# A minibinder against a bacterial general stress protein

The target was a bacterial general stress protein containing an FMN-binding split barrel domain.

Target sequence: MSSEIIEKSSALVTRSFTGVLGTVDENGVPQLKAMIKTSATGLKEFWFCSNTSSRRVVHIQRNPNASLYFYDEKTFEGLMLTGKAEVSYDDAKRKEFWNDGMKIYYPLGCTDPDFALIKFTAVRGNYYHGLKNTDFDI

Starting minibinder sequence: MKYDDLSDPEILAYKFRLLYDFFKEEMKNPDLSDEKFAKNLEKYAKENGITEEEIKVFFHYYFG

Structure prediction before any mutation:
């Protein structure tokens, strides 16, 4: 049961190096940040690297509601995913997403306490192209 | 964090574009080991005059 919309959304995610992660601060205000898409599984699960000390980690720990946005300036496609985010220090995942080029920034390696992961789990999407936008469940 | 060896902002932005393109292309290669990735980054940075401090600032932009 794959629609053309799900296929186009998946293709947009696949070709995107970065996405914009939306979180909610302590005042209920949306906060946006460009993030490197470290991993994606379909349209359901995404992983990002982030500092423990970053504002977004604090925001997620207080309020897990989040959104993730991808767009393509060449095709004028947009995809908004909404769902929940959580912060993870899982040893297996940190090792999986670690590369030694990062050691210059995280000197204690993949167990550096400032090396955090953000897991975003999507529950709904909205795909925008042309004069239409389409909501769908994930 | 002290960044005494940073280029002027316009040159730094150009170097960040180079790093962005490097990481985007290298992440497409699933067979690349962590050690080889790090060696490729070091070589690319040296070839383009990108300092370790400039790489740190690039990571800070996305992770910080």
């Amino acid at each position: 049961m794959s629609s053309e919309i799900i296929e186009k959304s998946s293709a947009l995610v696949t070709r995107s190096f970065t996405g914009v992660l939306g979180t909610v601060d302590e005042n209920g205000v949306p906060q946006l940040k460009a993030m490197i898409k470290t991993s994606a599984t379909g349209l359901k699960e995404f992983w990002f690297c982030s500092n423990t000390s970053s504002r977004r980690v604090v925001h997620i720990q207080r309020n897990p509601n989040a959104s993730l946005y991808f767009y393509d300036e060449k095709t004028f496609e947009g995809l908004m995913l909404t769902g929940k985010a959580e912060v993870s220090y899982d040893d297996a995942k940190r090792k999986e997403f670690w590369n030694d080029g990062m050691k210059i920034y995280y000197p204690l390696g993949c167990t550096d306490p400032d090396f955090a992961l953000i897991k975003f789990t999507a529950v709904r999407g909205n795909y925008y192209h042309g004069l239409k936008n389409t909501d769908f469940d994930i | 964090m002290k960044y005494d060896d940073l280029s002027d902002p316009e040159i730094l932005a150009y170097k960040f574009r180079l790093l962005y393109d490097f990481f985007k292309e290298e992440m497409k290669n699933p067979d690349l080991s962590d050690e080889k990735f790090a060696k490729n980054l070091e070589k690319y940075a040296k070839e383009n005059g990108i300092t370790e401090e400039e790489i740190k600032v690039f990571f800070h932009y996305y992770f910080g």

All structures and effects on binding described here were computed, and none has been tested by experiment.

## The C-terminus and the contacts along the helices

A quick pass on the binder mutant K24M/L41T/G64T predicted that it hurt binding badly. In the starting design, K24 of helix 1 lay against target F17, L41 of helix 2 met target G101, and the terminal G64 hydrogen-bonded through its backbone to target R56. The mutant could not be placed reliably on the target, so there were no new contacts to inspect. A branched threonine may have fitted poorly where glycine had been, but any of the three mutations could have contributed. The starting design remained the template, the sequence on which the next mutant was built.

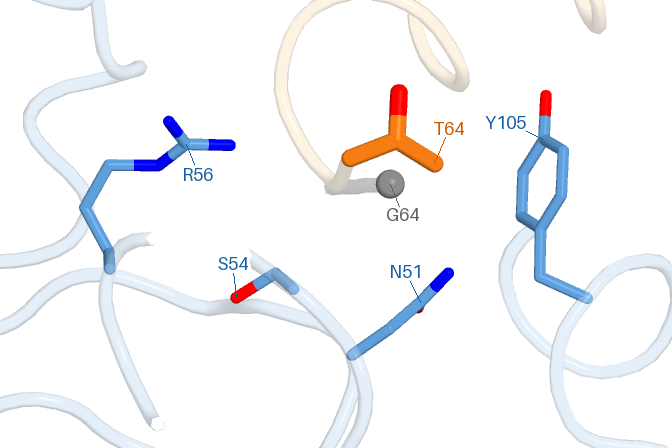
G64T near target N51, S54, R56 and Y105, with the old side chain in gray, the new one in orange and target residues in blue. In every panel, a dashed line is a polar contact in that particular model; a bond that most other predictions lack is treated as absent in the text.

Next, M27F/E35Y/H60W was examined, and predicted binding was diminished by it. Binder F27 met target F17 as the methionine had, and position 35 only grazed target D100 before and after. W60 still leaned on target Y105 but lacked the histidine's hydrogen bond to it, while binder F59 lost contact with target G101. The larger aromatics thus seemed to add little while costing a polar interaction, and the template was kept.

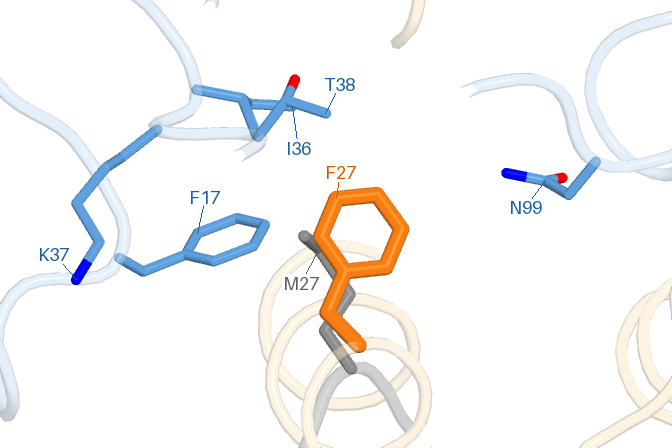
M27F with target F17, I36, K37, T38 and N99.

Our model estimated that A38G boosted binding. The alanine, in helix 2, had rested against target D100, whereas the glycine only brushed D100 and G101. A turn away, binder D34 exchanged its packing against target D100 for a hydrogen bond between their backbones, and also reached target W98. Glycine usually costs a helix some stability, but removing the methyl group probably let this one settle more favorably against the target. A38G entered the template.

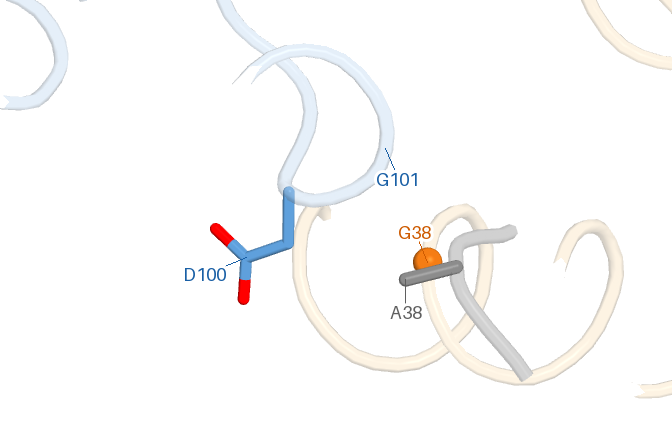
A38G beside target D100 and G101.

## Around target I104 and Y105, and the binder's N-terminal loop

E52D/H60E likely favored complex formation, according to the prediction. Both mutations lay in helix 3, where the shorter D52 still touched target I104 and E60 preserved both the packing and the hydrogen bond with target Y105. A carboxylate is a good acceptor for a tyrosine hydroxyl, which might explain the gain, although neither mutation was tried alone. Binder M1 lost contact with target Y105, and binder Y62 with target M35, so the contacts themselves showed no obvious advantage. Both mutations were carried forward.

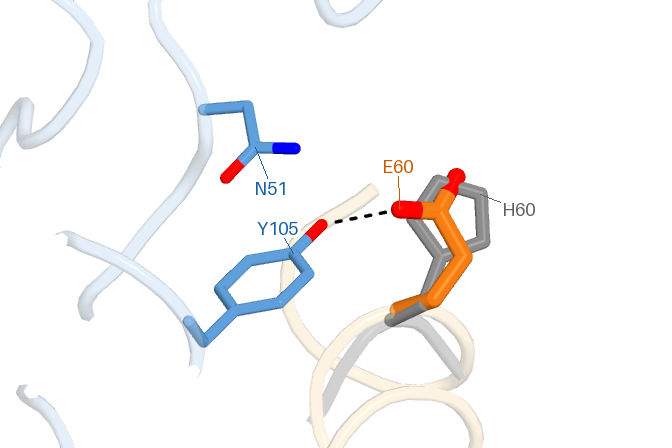
H60E with target N51 and Y105.

With D4E, the binder appeared in the model to hold the target about as tightly as before. This position in the N-terminal loop made no lasting contact with the target as either acid. A new backbone hydrogen bond from binder F63 to target S50 brought no evident benefit, and the template kept D4.

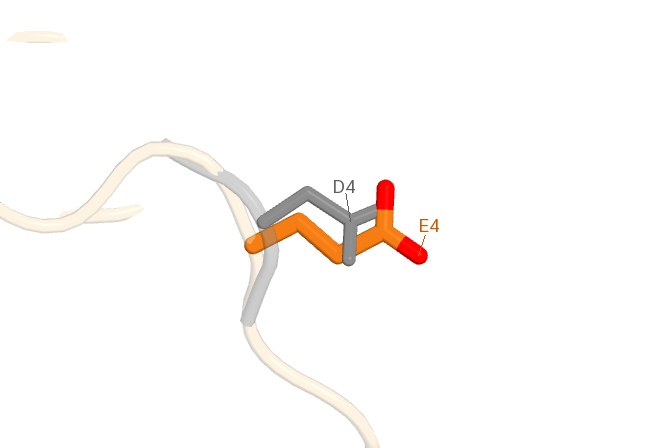
D4E, with no target residue near enough to be drawn.

F23E/F37K/E60Y, within the binding region, disfavored predicted binding. Binder E23 still met target F17 and binder K37 still met target N99, but each put a charge where a nonpolar ring had been. Y60 stayed against target Y105 without the hydrogen bond, as tryptophan had earlier, which suggested that a large aromatic was a poor substitute there. Binder M27 also lost target I36, and the backbone of binder F63 traded target R56 for S50. The blame could not be apportioned, and none of the three mutations was kept.

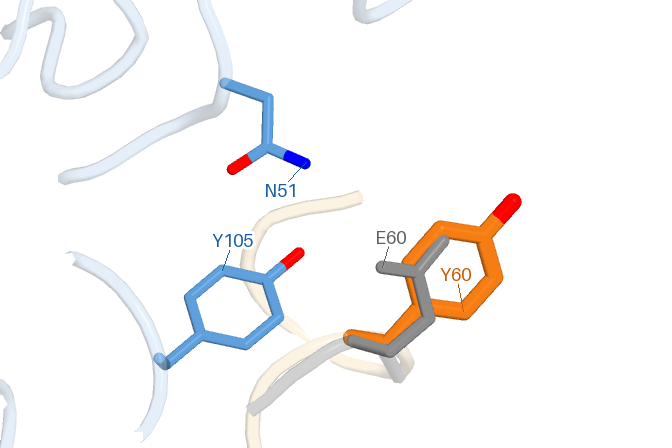
E60Y with target N51 and Y105.

A first look at K24N/F59D/F63H suggested a severe loss of predicted binding, and no dependable arrangement of the complex emerged. In the template, F59 lay against target G101, M102, I104 and Y105, while F63 nestled among target C49, S50, M102, Y105 and Y106. Together these rings looked like the hydrophobic center of the interface. Burying an aspartate there would be costly, and histidine is more polar than phenylalanine, although K24N, beside target F17, may also have played a part. The template was unchanged.

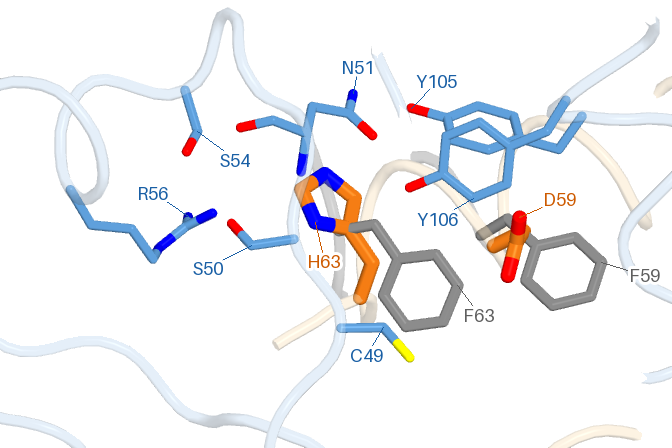
F63H and F59D, laid onto the earlier design's pose, with target C49, S50, N51, S54, R56, Y105 and Y106.

When K56D was examined on its own, computed binding was diminished. The binder's lysine had lain along target I104, and the aspartate touched both I104 and Y105. Binder I55 gained contact with target I104, but binder F59 lost it. The long aliphatic stem of lysine probably covered this hydrophobic side chain better than a short carboxylate could, and K56 stayed in the template.

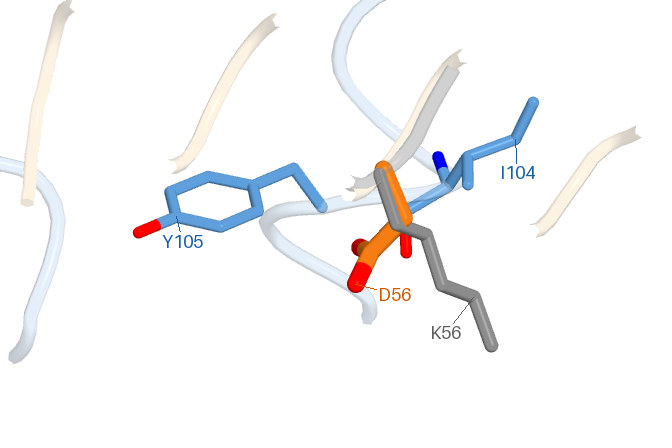
K56D against target I104 and Y105.

## Target F17, the W98 loop and the pocket around binder F63

By our model's estimate, F16L/Y20G/F23Y strengthened binding. All three mutations were in helix 1, where position 16 had no persistent target contact in either form. Y20 had touched target F17 and T18, and the glycine merely skimmed F17. Y23, however, kept the phenylalanine's contact with target F17, reached I36 and hydrogen-bonded to N99. A ring with a polar tip suits such a border between hydrophobic and polar surface, so F23Y was the plausible contributor, though it was never isolated. All three joined the template.

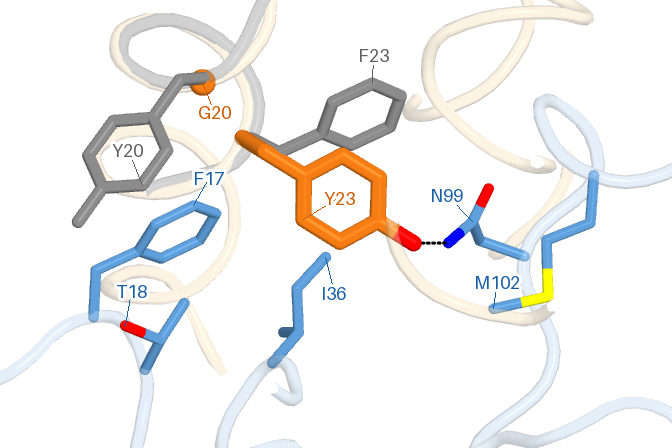
F23Y and Y20G with target F17, T18, I36, N99 and M102.

K24E/D34N/F63R was predicted to disfavor complex formation. Binder E24 stayed on target F17, and binder N34 added a hydrogen bond to the backbone of target W98. R63 occupied the phenylalanine's pocket and hydrogen-bonded to target Y106, while its backbone switched from target R56 to S50. Around it the packing shifted: binder Y23 lost target I36, and D52 and F59 lost target I104, although I55 and Y62 gained target I104 and M35, respectively. The new hydrogen bonds may not have repaid the cost of placing a charge in a largely nonpolar pocket, but K24E was also a suspect. The mutant was dropped.

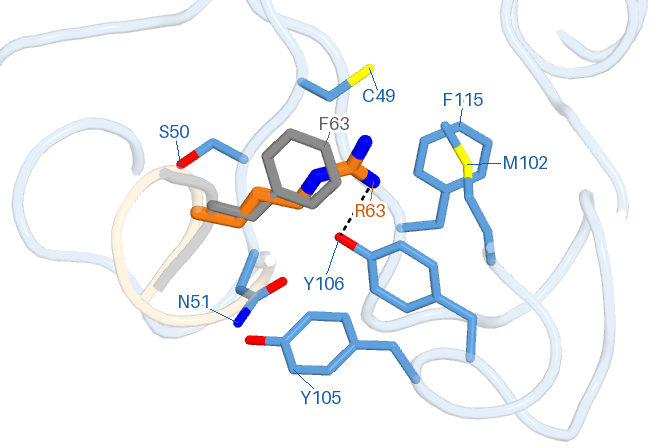
F63R among target C49, S50, N51, M102, Y105, Y106 and F115.

With L6F/D34N/I55V, the modeled binder held the target about as tightly as the template did. Binder position 6 made no stable contact before or after, and V55, like the isoleucine, hardly reached target I104. N34 removed a negative charge from beside target D100 and hydrogen-bonded to the backbones of target K95 and W98. That looked favorable, so either the benefit was small or the other mutations offset it. The template stayed as it was.

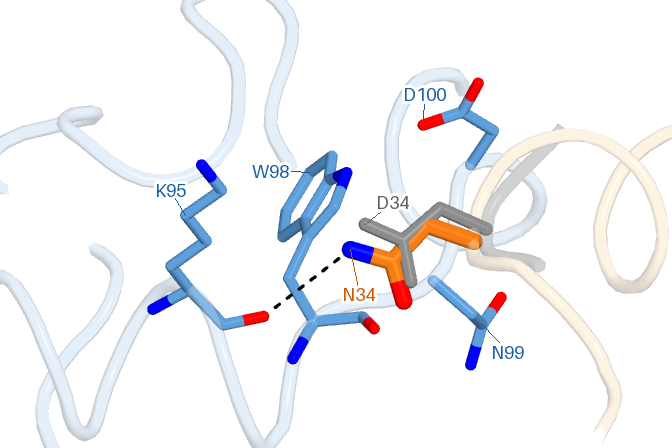
D34N with target K95, W98, N99 and D100.

D34M/F37T, on the binding face of helix 2, strongly disfavored binding in the prediction. M34 retained the contacts with target W98 and N99 and the backbone hydrogen bond with D100, and T37 still touched N99. Elsewhere, binder Y23 lost target I36, and binder F63 exchanged target R56 for S50. These modest shifts did not explain so large a drop. Both mutants that replaced F37 fared worse, so its ring may have supported the binder's fold as well as the interface. Neither mutation was retained.

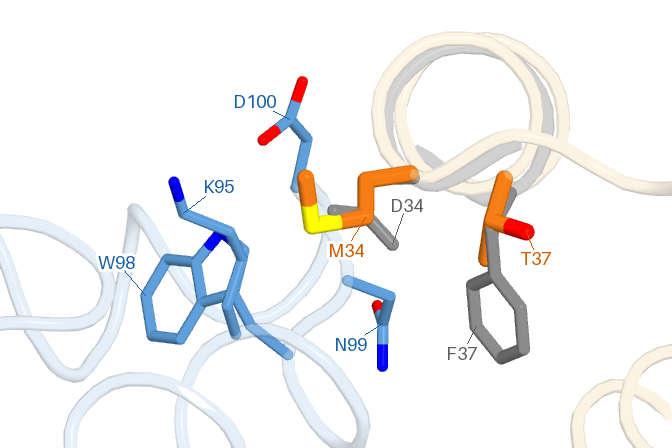
D34M and F37T with target K95, W98, N99 and D100.

## The ends of helices 2 and 3

A quick pass on G64H indicated that it hurt predicted binding severely. The terminal glycine had hydrogen-bonded through its backbone to target R56, and with histidine no trustworthy placement of the binder was found. This single mutation showed that changing position 64 was enough to upset the modeled complex. Taken with the earlier mutant containing G64T, it suggested either little room for a side chain or a need for glycine's backbone freedom. G64 was kept.

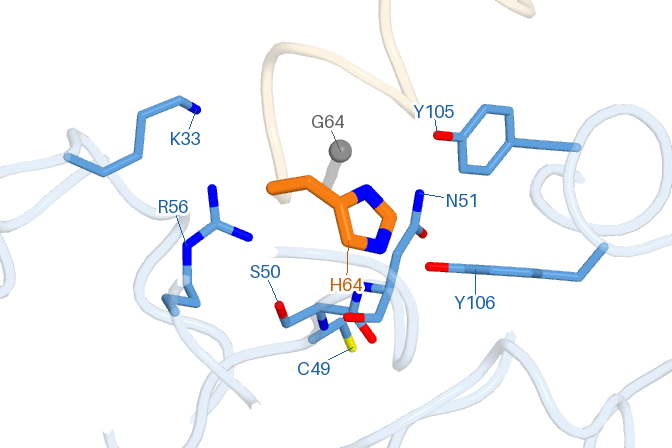
G64H, laid onto the earlier design's pose, with target K33, C49, S50, N51, R56, Y105 and Y106.

D34N/E53D/I55F was examined next, and it enhanced predicted binding. Binder N34 again hydrogen-bonded to the backbones of target K95 and W98, while position 53 remained without a regular target contact. F55 settled against target I104, which the isoleucine had scarcely reached, and binder L41 lost target G101. Since D34N had brought no net gain alongside L6F and I55V, better coverage of target I104 was an attractive explanation, but the contributions were not separated. All three mutations went into the template.

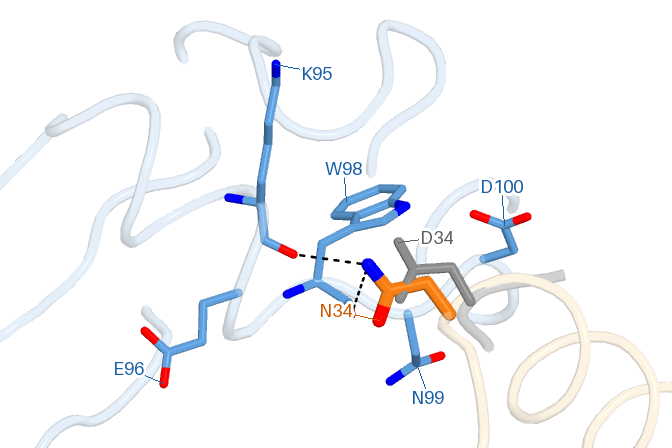
D34N with target K95, E96, W98, N99 and D100.

## The surface around target R15 and F17

Our model estimated that K24Q left binding essentially unchanged. In the current template, K24 lay against target F17 and hydrogen-bonded to the backbone of target R15, and glutamine did both as well. A fairly long side chain with a donor at its tip therefore seemed sufficient, with or without a positive charge. The template kept K24.

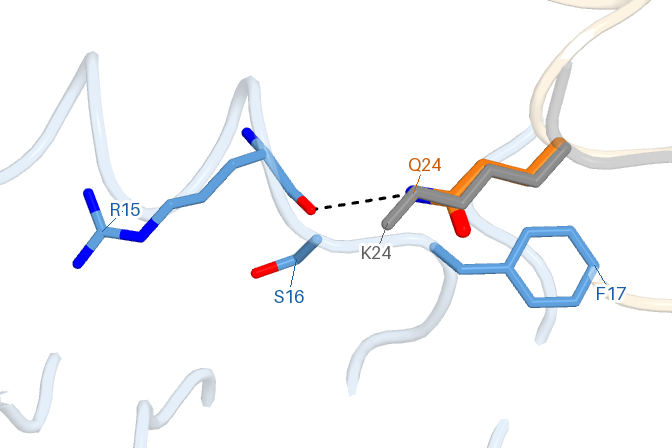
K24Q beside target R15, S16 and F17.

K24E/M27Y/Y62F likely disfavored formation of the modeled complex. Binder E24 stayed on target F17 but lost the hydrogen bond to the R15 backbone, as expected of a side chain with no donor. Y27 gained a hydrogen bond to the backbone of target T38 but gave up the methionine's contacts with F17 and I36. F62 kept target T18 and I36 while also losing F17. Thinner coverage of target F17 and the missing bond to R15 were both plausible causes, and the mutations were discarded.

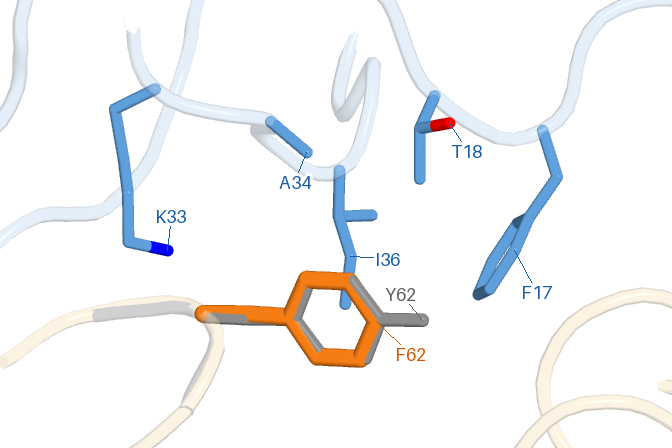
Y62F with target F17, T18, K33, A34 and I36.

## The interface as a whole

The best design was the template left after D34N/E53D/I55F. Relative to the starting design it carried F16L/Y20G/F23Y/D34N/A38G/E52D/E53D/I55F/H60E, and it was predicted to bind far better, through a confidently modeled interface.

Final sequence: MKYDDLSDPEILAYKLRLLGDFYKEEMKNPDLSNEKFGKNLEKYAKENGITDDEFKVFFEYYFG

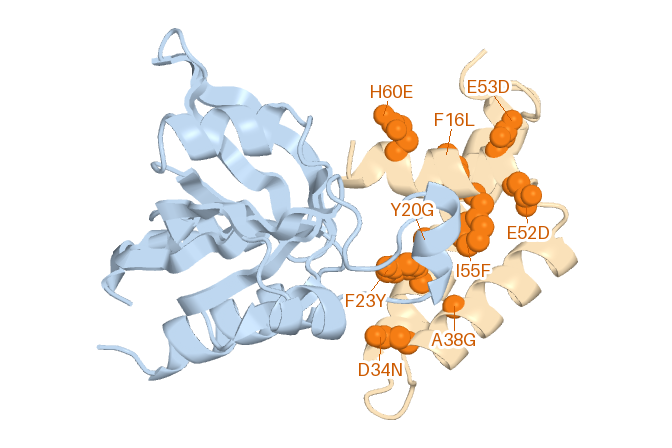
The whole final complex, with the target in pale blue, the binder in pale orange and side chains that differ from the start as orange spheres.

The predictions favored a binder anchored by helix 3, with nonpolar rings at 55, 59 and 63 covering the target surface around M102, I104, Y105 and Y106. Beside these rings they favored a long side chain at 56 against target I104, a hydrogen-bond partner such as glutamate at 60 for target Y105, and glycine at 64 next to target R56.

Around target F17 and I36, the preferred binder residues were tyrosines at 23 and 62 and a flexible methionine at 27, with lysine or glutamine at 24 donating to the target's R15 backbone. On helix 2, the best combination was asparagine at 34, phenylalanine at 37 and glycine at 38, facing the target stretch from K95 to G101.

The clearest things to avoid in the binder, each shown by a single mutation, were a bulky residue at 64 and a short acid at 56. With less certainty, because the mutations came in groups, the predictions also disfavored charges in place of the interface phenylalanines, loss of the ring at 37, glutamate at 24 and large aromatics at 60.